Designing a minibinder against a limonene-1,2-epoxide hydrolase domain-containing protein

The target, from Actinomycetes: MPVKTASDTTSDQHELRALEFFAAWGESFDAMCTPFNVLASEGVWDQRPIPKLTGPRQAMRFLRIAHRVLGLATIDVEILSIASNDDVVHTARIDRLRRADGTLIAAAPVAGVLTFDAGKITHWREYFDATGFLAQTVATSLTHPIRRLGGSLRP

The starting binder, 68 residues long: MKLTSDEKIFIAFLLLPIYSNDPKITKSFQKYINGEIDDESLAKKVSEEIEKNGPDGELLIKLFKKIE

A model of the two together, with the target as the first chain:
Amino acid sequence: MPVKTASDTTSDQHELRALEFFAAWGESFDAMCTPFNVLASEGVWDQRPIPKLTGPRQAMRFLRIAHRVLGLATIDVEILSIASNDDVVHTARIDRLRRADGTLIAAAPVAGVLTFDAGKITHWREYFDATGFLAQTVATSLTHPIRRLGGSLRP
Amino acid sequence: MKLTSDEKIFIAFLLLPIYSNDPKITKSFQKYINGEIDDESLAKKVSEEIEKNGPDGELLIKLFKKIE
């Protein structure tokens, strides 16, 4: 039985693509949106219980709404583990969503499974504690100075 | 109960998956993300669904406002 390793050239390319994707999220909101052009036109981004998003247009619109409503500016991704088998990349990470002023919106451990075909992501499933994530997001959004004193997000 | 448009979009975007698995809500969200309906139309749909769900919907909104 052949031994599969992370050194498979195709798998290594998929892992590097994923790492570059997540690194862009930490740079700026514009940089966060740019890598979504690697999502195939029929590719699915599944972050249940959030309804599935199909294609780069829906994914980027979702992010722009989060930017407008929550003040999302960056996601600082800490990679805990990354591995791949054939065209599937598995990640374990901590995603820290932040506003432009650096304050935290929410932090969540995430297990992500990304399926590639012809250099594009065709399916991307995120496993995380959605209730905890949403509770953090509500609490930090409601206590942020914008709602009490006016802040960096539109008053 | 009267919510601002941003509050309704926030509810639709983050809370409705927890609050309701109603296919009408999911369909409305998909239309919104596709640009087929505007903020006002989504906000109206959210208001209608909250009112239909009675005390559970009212409790969620009350908690949202109390955290403020």

The site is a largely hydrophobic patch. Target helices supply Phe62, Ile65, Val69, Leu70 and Leu134, loops add Pro49, Pro51 and Leu53, and Gln58, Arg61 and Arg68 offer polar partners. The binder meets it mainly with its first two helices. All structures and binding effects here are computed, not measured, and may be mistaken.

Each mutant is built on the current lead, the best binder so far, and compared with it.

Q: The binder's Thr26 and Phe29, in helix 2, rest on the target's Pro51, and Phe29 also reaches Phe62. What do T26S and F29M do?

A: The pair is predicted to be harmless, and the current lead stays. The binder shifts, Ser26 only grazes Pro51, and Met29 keeps Pro51 but loses Phe62. The binder's Gln30 now leans on Pro51, perhaps compensating.

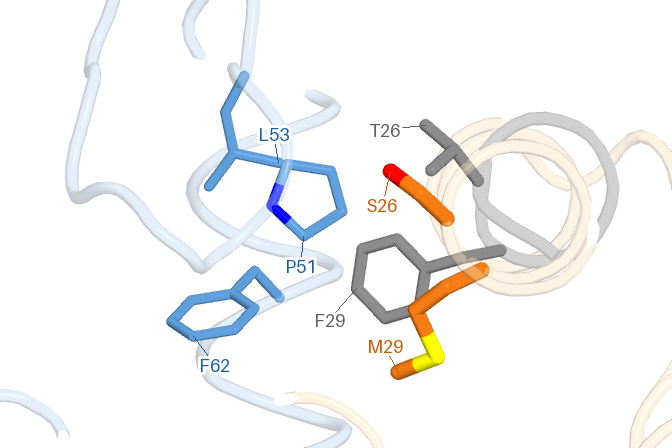
T26S and F29M near the target's Pro51, Leu53 and Phe62, with old side chains gray, new ones orange and target residues blue. Dashes in these pictures mark polar contacts in a single prediction; only those that persist from model to model count as bonds in the text.

Q: What about E7A, F13L, L14E and G35Y? Glu7 pairs with the target's Arg147, Phe13 contacts Phe62 and Ile65, Leu14 contacts Leu134 and Thr137, and Gly35 brushes Arg61.

A: The set is computed to be unfavorable and is dropped. No reliable binding arrangement emerges. Putting a charge against Leu134 is a plausible cause, but no mutation is isolated.

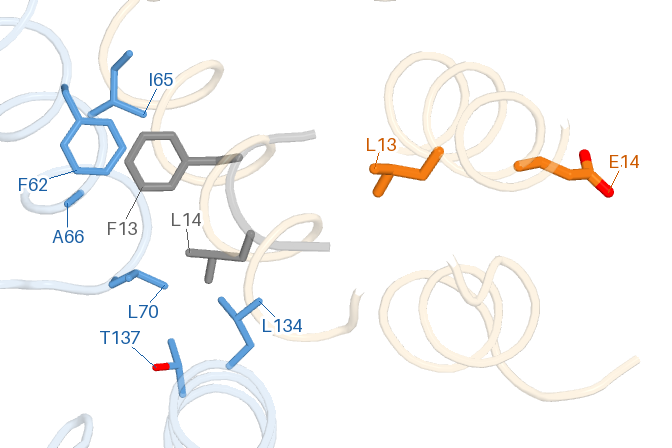
F13L and L14E with the target's Phe62, Ile65, Leu134 and Thr137.

Q: Lys24, in helix 2, has no lasting contact with the target. Does reversing its charge with K24E matter?

A: Predicted binding is about the same, so Lys24 stays. Glu24 also has no partner, which may explain the indifference despite a shift in the binder's position.

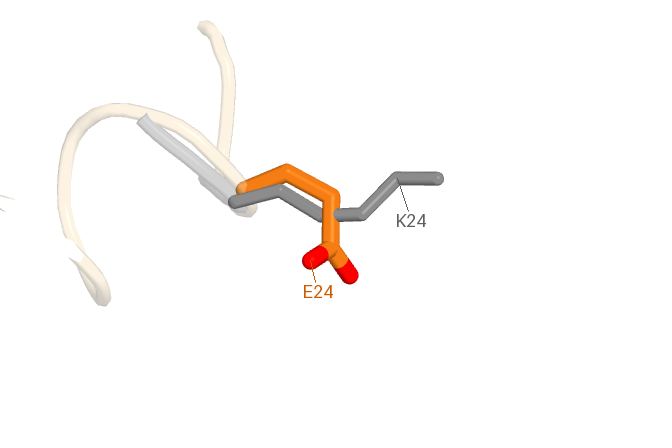
K24E, with no target residue close enough to draw.

Q: Leu14 lies against the target's Leu134 and Thr137, while Asn34 hydrogen bonds to Gln58. How do L14V and N34I fare?

A: This mutant is predicted to bind more tightly and becomes the current lead. Val14 keeps Leu134, and Ile34 trades the hydrogen bond for packing against Gln58. The binder shifts, possibly into a better fit, though either mutation could be responsible.

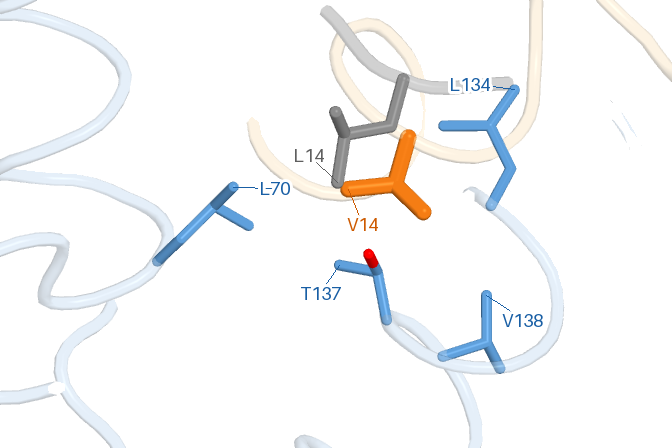
L14V beside the target's Leu70, Leu134, Thr137 and Val138.

Q: Phe13 now touches the target's Phe62, Ile65, Ala66 and Leu70, and Gln30 touches Pro51. What happens with F13Q and Q30S?

A: They are computed to be strongly unfavorable and are discarded. The model cannot place the binder with confidence. A polar amide probably suits Phe13's greasy surroundings poorly, but Q30S may contribute.

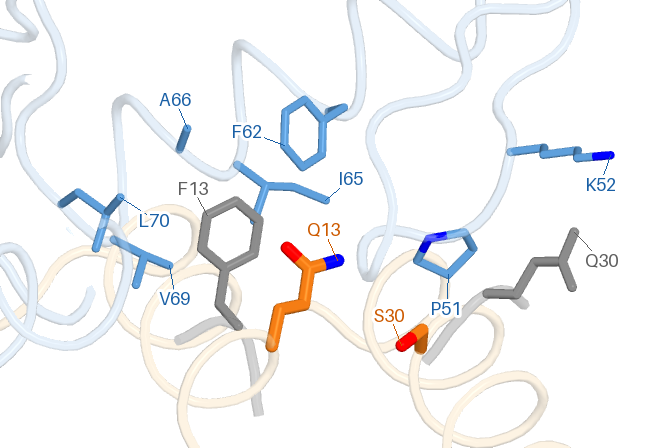
F13Q and Q30S with the target's Pro51, Phe62, Ile65 and Leu70.

Q: The binder's Ile18, in helix 1, meets the target's Leu134, and its Phe64, in helix 4, meets Leu149. What comes of I18F with F64A?

A: Much weaker binding is predicted, with no dependable docked structure, and neither is kept. The new ring might crowd the interface, or the alanine might leave a cavity.

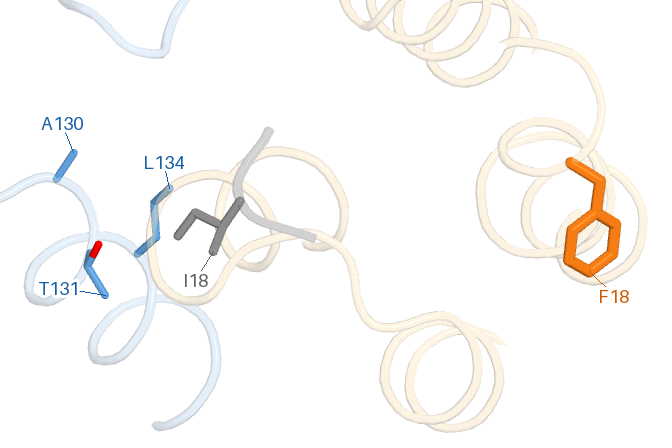
I18F near the target's Ala130, Thr131 and Leu134.

Q: What does I18L alone do at that contact with the target's Leu134?

A: It is predicted to be very harmful, and Ile18 stays. The binder's placement is again uncertain. Leucine matches isoleucine in size and hydrophobicity, so both results at this position suggest that isoleucine's branched shape matters.

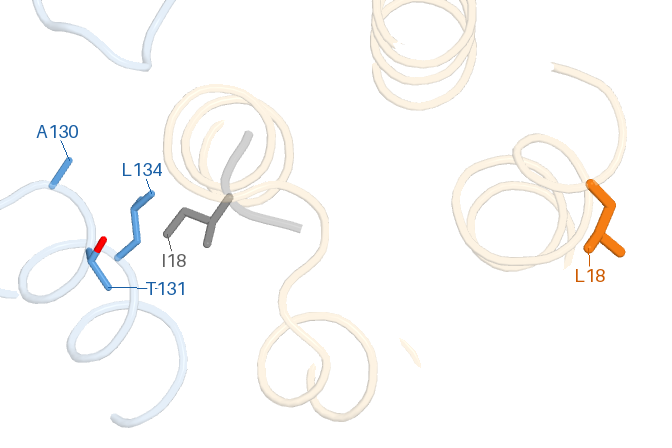
I18L near the target's Ala130, Thr131 and Leu134.

Q: Ile34 sits against the target's Gln58, and Leu42, in helix 3, has no steady partner on the target. What follows from I34N and L42F?

A: The combination is computed to be favorable and takes over as the current lead. The restored Asn34 hydrogen bonds to Gln58 and, through backbone, to Arg61, while the binder's Ser20 gains a hydrogen bond to the backbone of Pro49. Phe42 makes no steady contact. An amide plausibly suits this polar edge, though the phenylalanine could help indirectly.

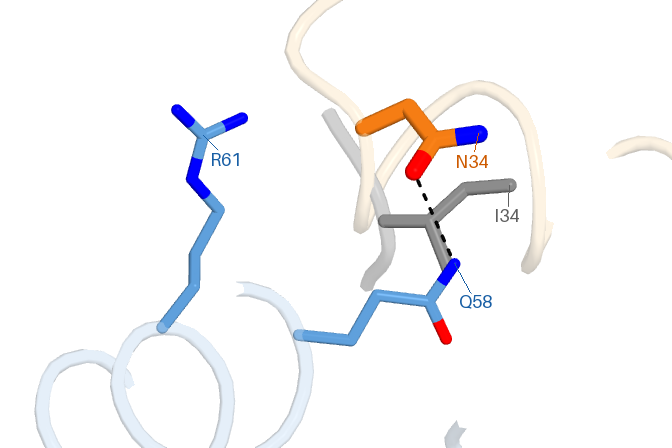
I34N beside the target's Gln58 and Arg61.

Q: Ser41, also in helix 3, makes no regular target contact. What is the effect of S41E?

A: The mutation is predicted to be harmless but is not adopted. Glu41 finds no partner either, and small gains and losses elsewhere may cancel.

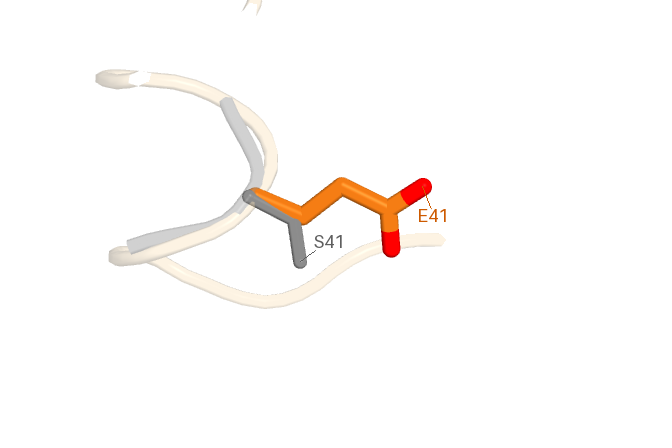
S41E, with no target residue within drawing range.

Q: How about E7Q, I11V, T26V and D39P? Glu7 contacts the target's Leu149 and the backbone of Gly150, Ile11 has no steady partner, Thr26 skims Pro51, and Asp39 forms a salt bridge with Arg68.

A: Together they are predicted to be helpful, and all enter the current lead. Val26 packs against Pro51, Gln7 and Val11 have no steady target contacts, and Pro39 only brushes Ile65 and Arg68. The binder's Ile9 and Phe13 gain hydrophobic contacts. Better packing may outweigh the lost polar bonds, but the credit cannot be divided.

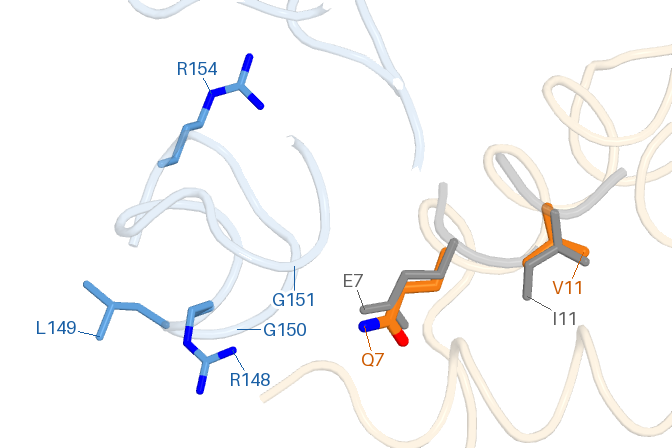
E7Q and I11V with the target's Arg148, Leu149 and Gly150.

Q: Pro39, in helix 3, lightly touches the target's Ile65 and Arg68. What does P39F do there?

A: This mutant is predicted to bind far more weakly, so proline remains. Phe39 packs against Ile65, Arg68 and Val69, but the binder moves, with Ile9 losing Ile65 and Val26 losing Pro51. The bulky ring seems to win its contacts by disturbing others.

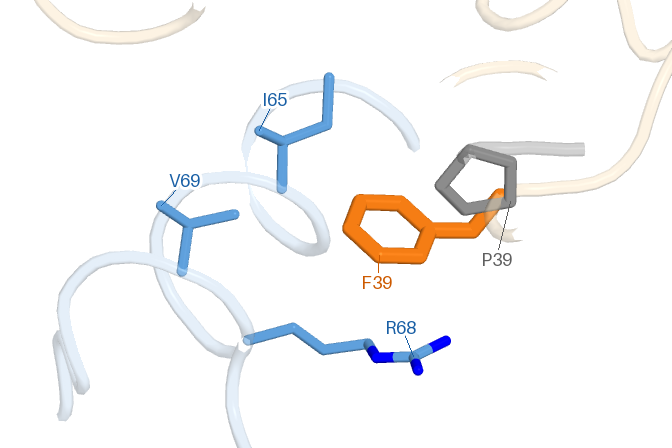
P39F beside the target's Ile65, Arg68 and Val69.

Q: Phe42 has come to rest on the target's Ile65. What if F42Y adds a hydroxyl?

A: It is computed to be neutral and is not carried forward. Tyr42 has no steady hold on Ile65, suggesting that this contact contributes little.

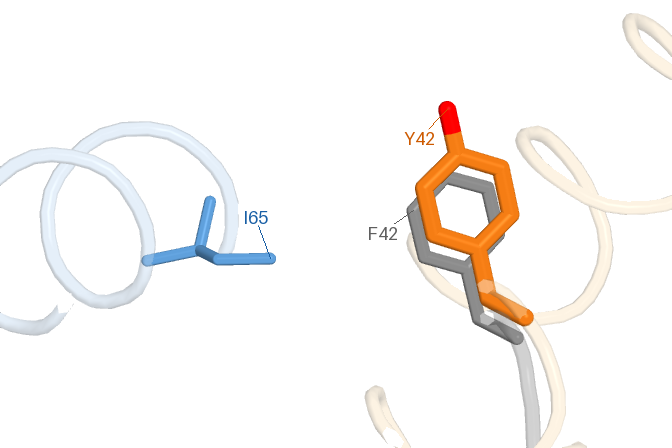
F42Y near the target's Ile65.

Q: Pro17, in helix 1, lies on the target's Pro49. How does P17I turn out?

A: Tighter binding is predicted, making this the current lead. Ile17 contacts Leu134 instead, and the binder's Phe10 gains Thr137 and Val138, while Phe13 gives up Phe62, Ala66 and Val69. Isoleucine probably suits the hydrophobic surface around Leu134, and removing a proline may also steady the helix.

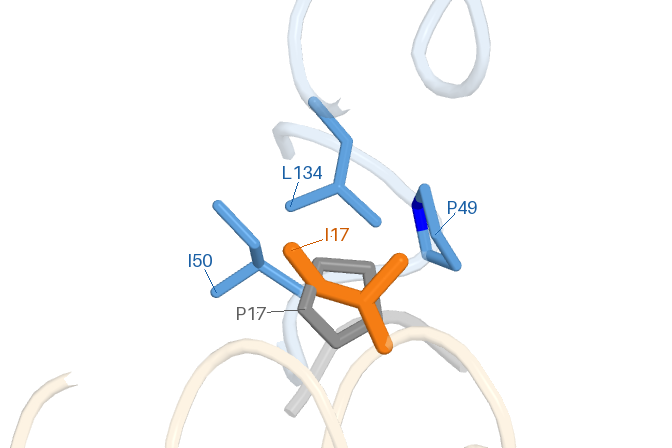
P17I with the target's Pro49, Ile50 and Leu134.

Q: Gln30, in helix 2, now lacks any steady target contact. What does Q30L bring?

A: It is computed to be highly unfavorable and is left behind. The binder has no convincing placement. The contacts do not explain this, although the earlier mutant containing Q30S also fared badly.

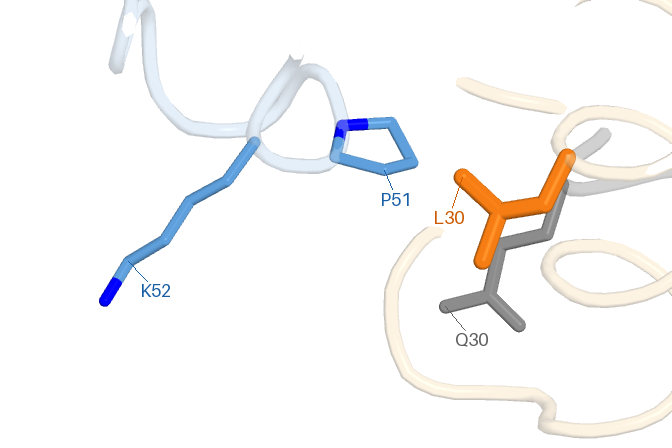
Q30L near the target's Pro51 and Lys52.

Q: The binder's Ile9 touches the target's Ile65 and Val69, while its Lys66, in helix 4, has no lasting partner. What about I9V with K66L?

A: The pair is predicted to be harmful and is set aside. Val9 keeps Val69 but loses Ile65, and the salt bridge from the binder's Glu40 to the target's Arg68 disappears. Leu66 makes no steady contact, so the shorter side chain at position 9 is the likelier cause.

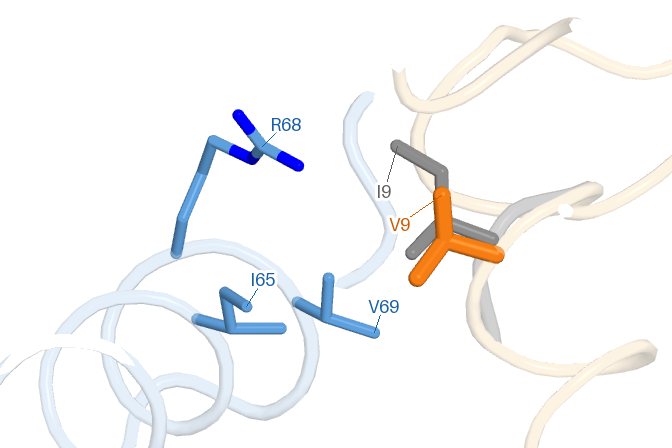
I9V beside the target's Ile65, Arg68 and Val69.

Q: Neither the binder's Glu51, in helix 3, nor its Lys66 steadily touches the target. What happens when E51K accompanies K66L?

A: Predicted binding hardly moves, and the current lead stands. Neither new residue engages the target. K66L appears tolerated, which strengthens the suspicion of I9V.

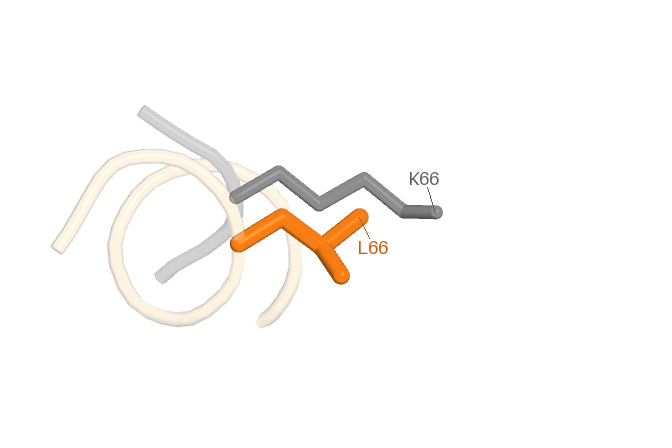
K66L, with no target residue near enough to show.

Q: What do I9V, I33L, N34S and G35S do together? Ile9 contacts the target's Ile65 and Val69, Ile33 nestles among Leu53, Gln58, Arg61 and Phe62, Asn34 hydrogen bonds to Gln58, and Gly35 grazes Arg61.

A: The mutant is predicted to bind much more weakly and is dropped. No trustworthy complex emerges. Reshaping the closely surrounded Ile33 could be costly, but I9V is already suspect and the others may contribute.

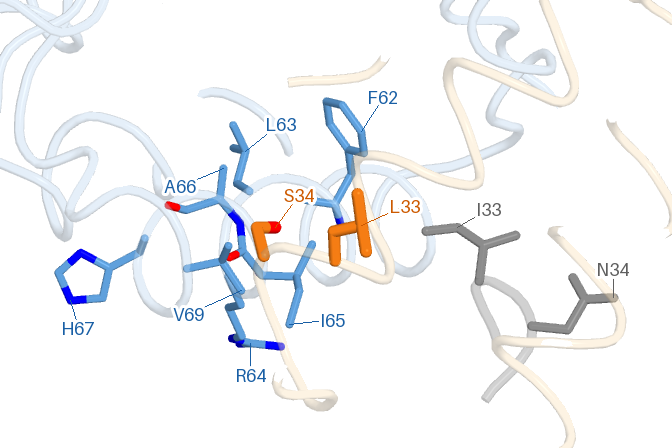
I33L and N34S with the target's Phe62, Arg64 and Ile65.

Q: Phe13 now leans on the target's Ile65. How does F13M compare?

A: The swap is predicted to be harmless, and Phe13 is retained. Met13 reaches both Phe62 and Ile65, so a flexible hydrophobic chain can apparently stand in for the ring.

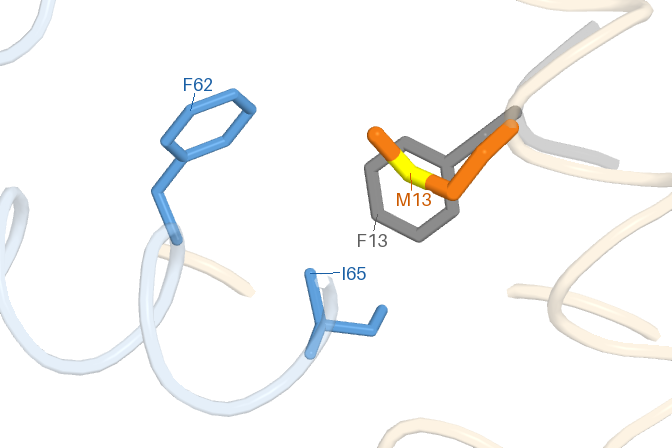
F13M beside the target's Phe62 and Ile65.

Q: Ser5, early in helix 1, just reaches the target's Arg68. Does S5K change anything?

A: It is computed to be neutral, and serine stays. Lys5 also only skims Arg68, probably too lightly for the like charges to matter.

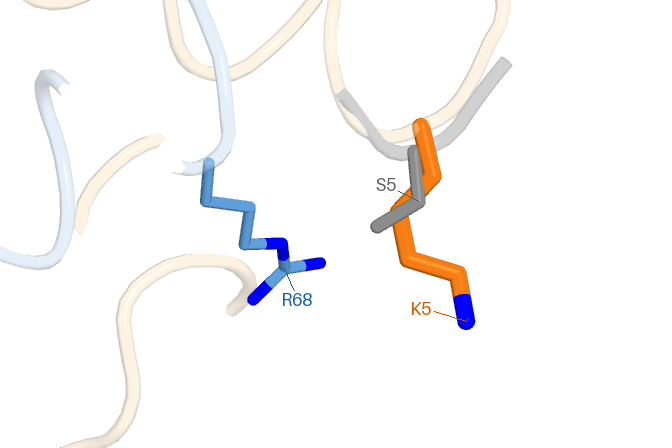
S5K near the target's Arg68.

The best design overall is the lead established by P17I. It carries E7Q, I11V, L14V, P17I, T26V, D39P and L42F, and is predicted to bind far more tightly than the start, with a confidently modelled interface.

Its sequence: MKLTSDQKIFVAFVLLIIYSNDPKIVKSFQKYINGEIDPESFAKKVSEEIEKNGPDGELLIKLFKKIE

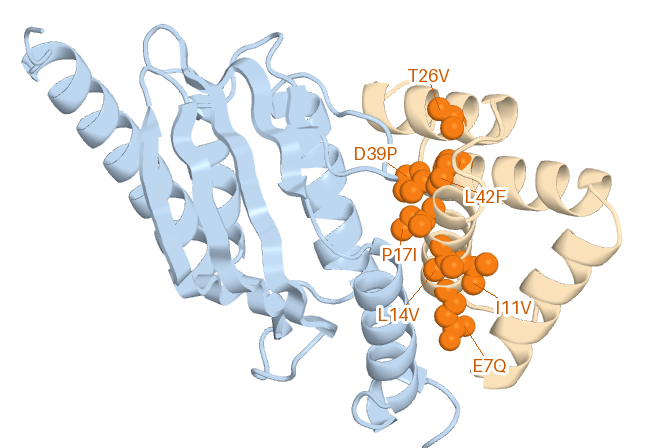
The final complex, with the target pale blue, the binder pale orange and side chains that differ from the start as orange spheres.

For this target, the predictions favor a hydrophobic face on the binder's helix 1. Ile9 and Phe13 cover the target's Ile65, with methionine tolerated at position 13. Phe10 spans the target's Val69, Leu70, Thr137 and Val138, while the branched Val14 and Ile17 meet Leu134. In helix 2, nonpolar Val26 and Phe29 cover the target's Pro51, and Ile33 fits between Leu53, Gln58, Arg61 and Phe62. Polar groups line the edge: the binder's Asn34 bonds to Gln58, Tyr32 to the backbone of Arg61, and the acidic Asp6 and Glu40 to Arg68.

The predictions argue against leucine at binder positions 18 or 30 and a bulky ring at 39. Less certainly, since these came with other mutations, they discourage shortening Ile9, reshaping Ile33, or putting polar side chains at 13 and 14. Charge changes at binder positions 5, 24, 41 and 51 make little computed difference.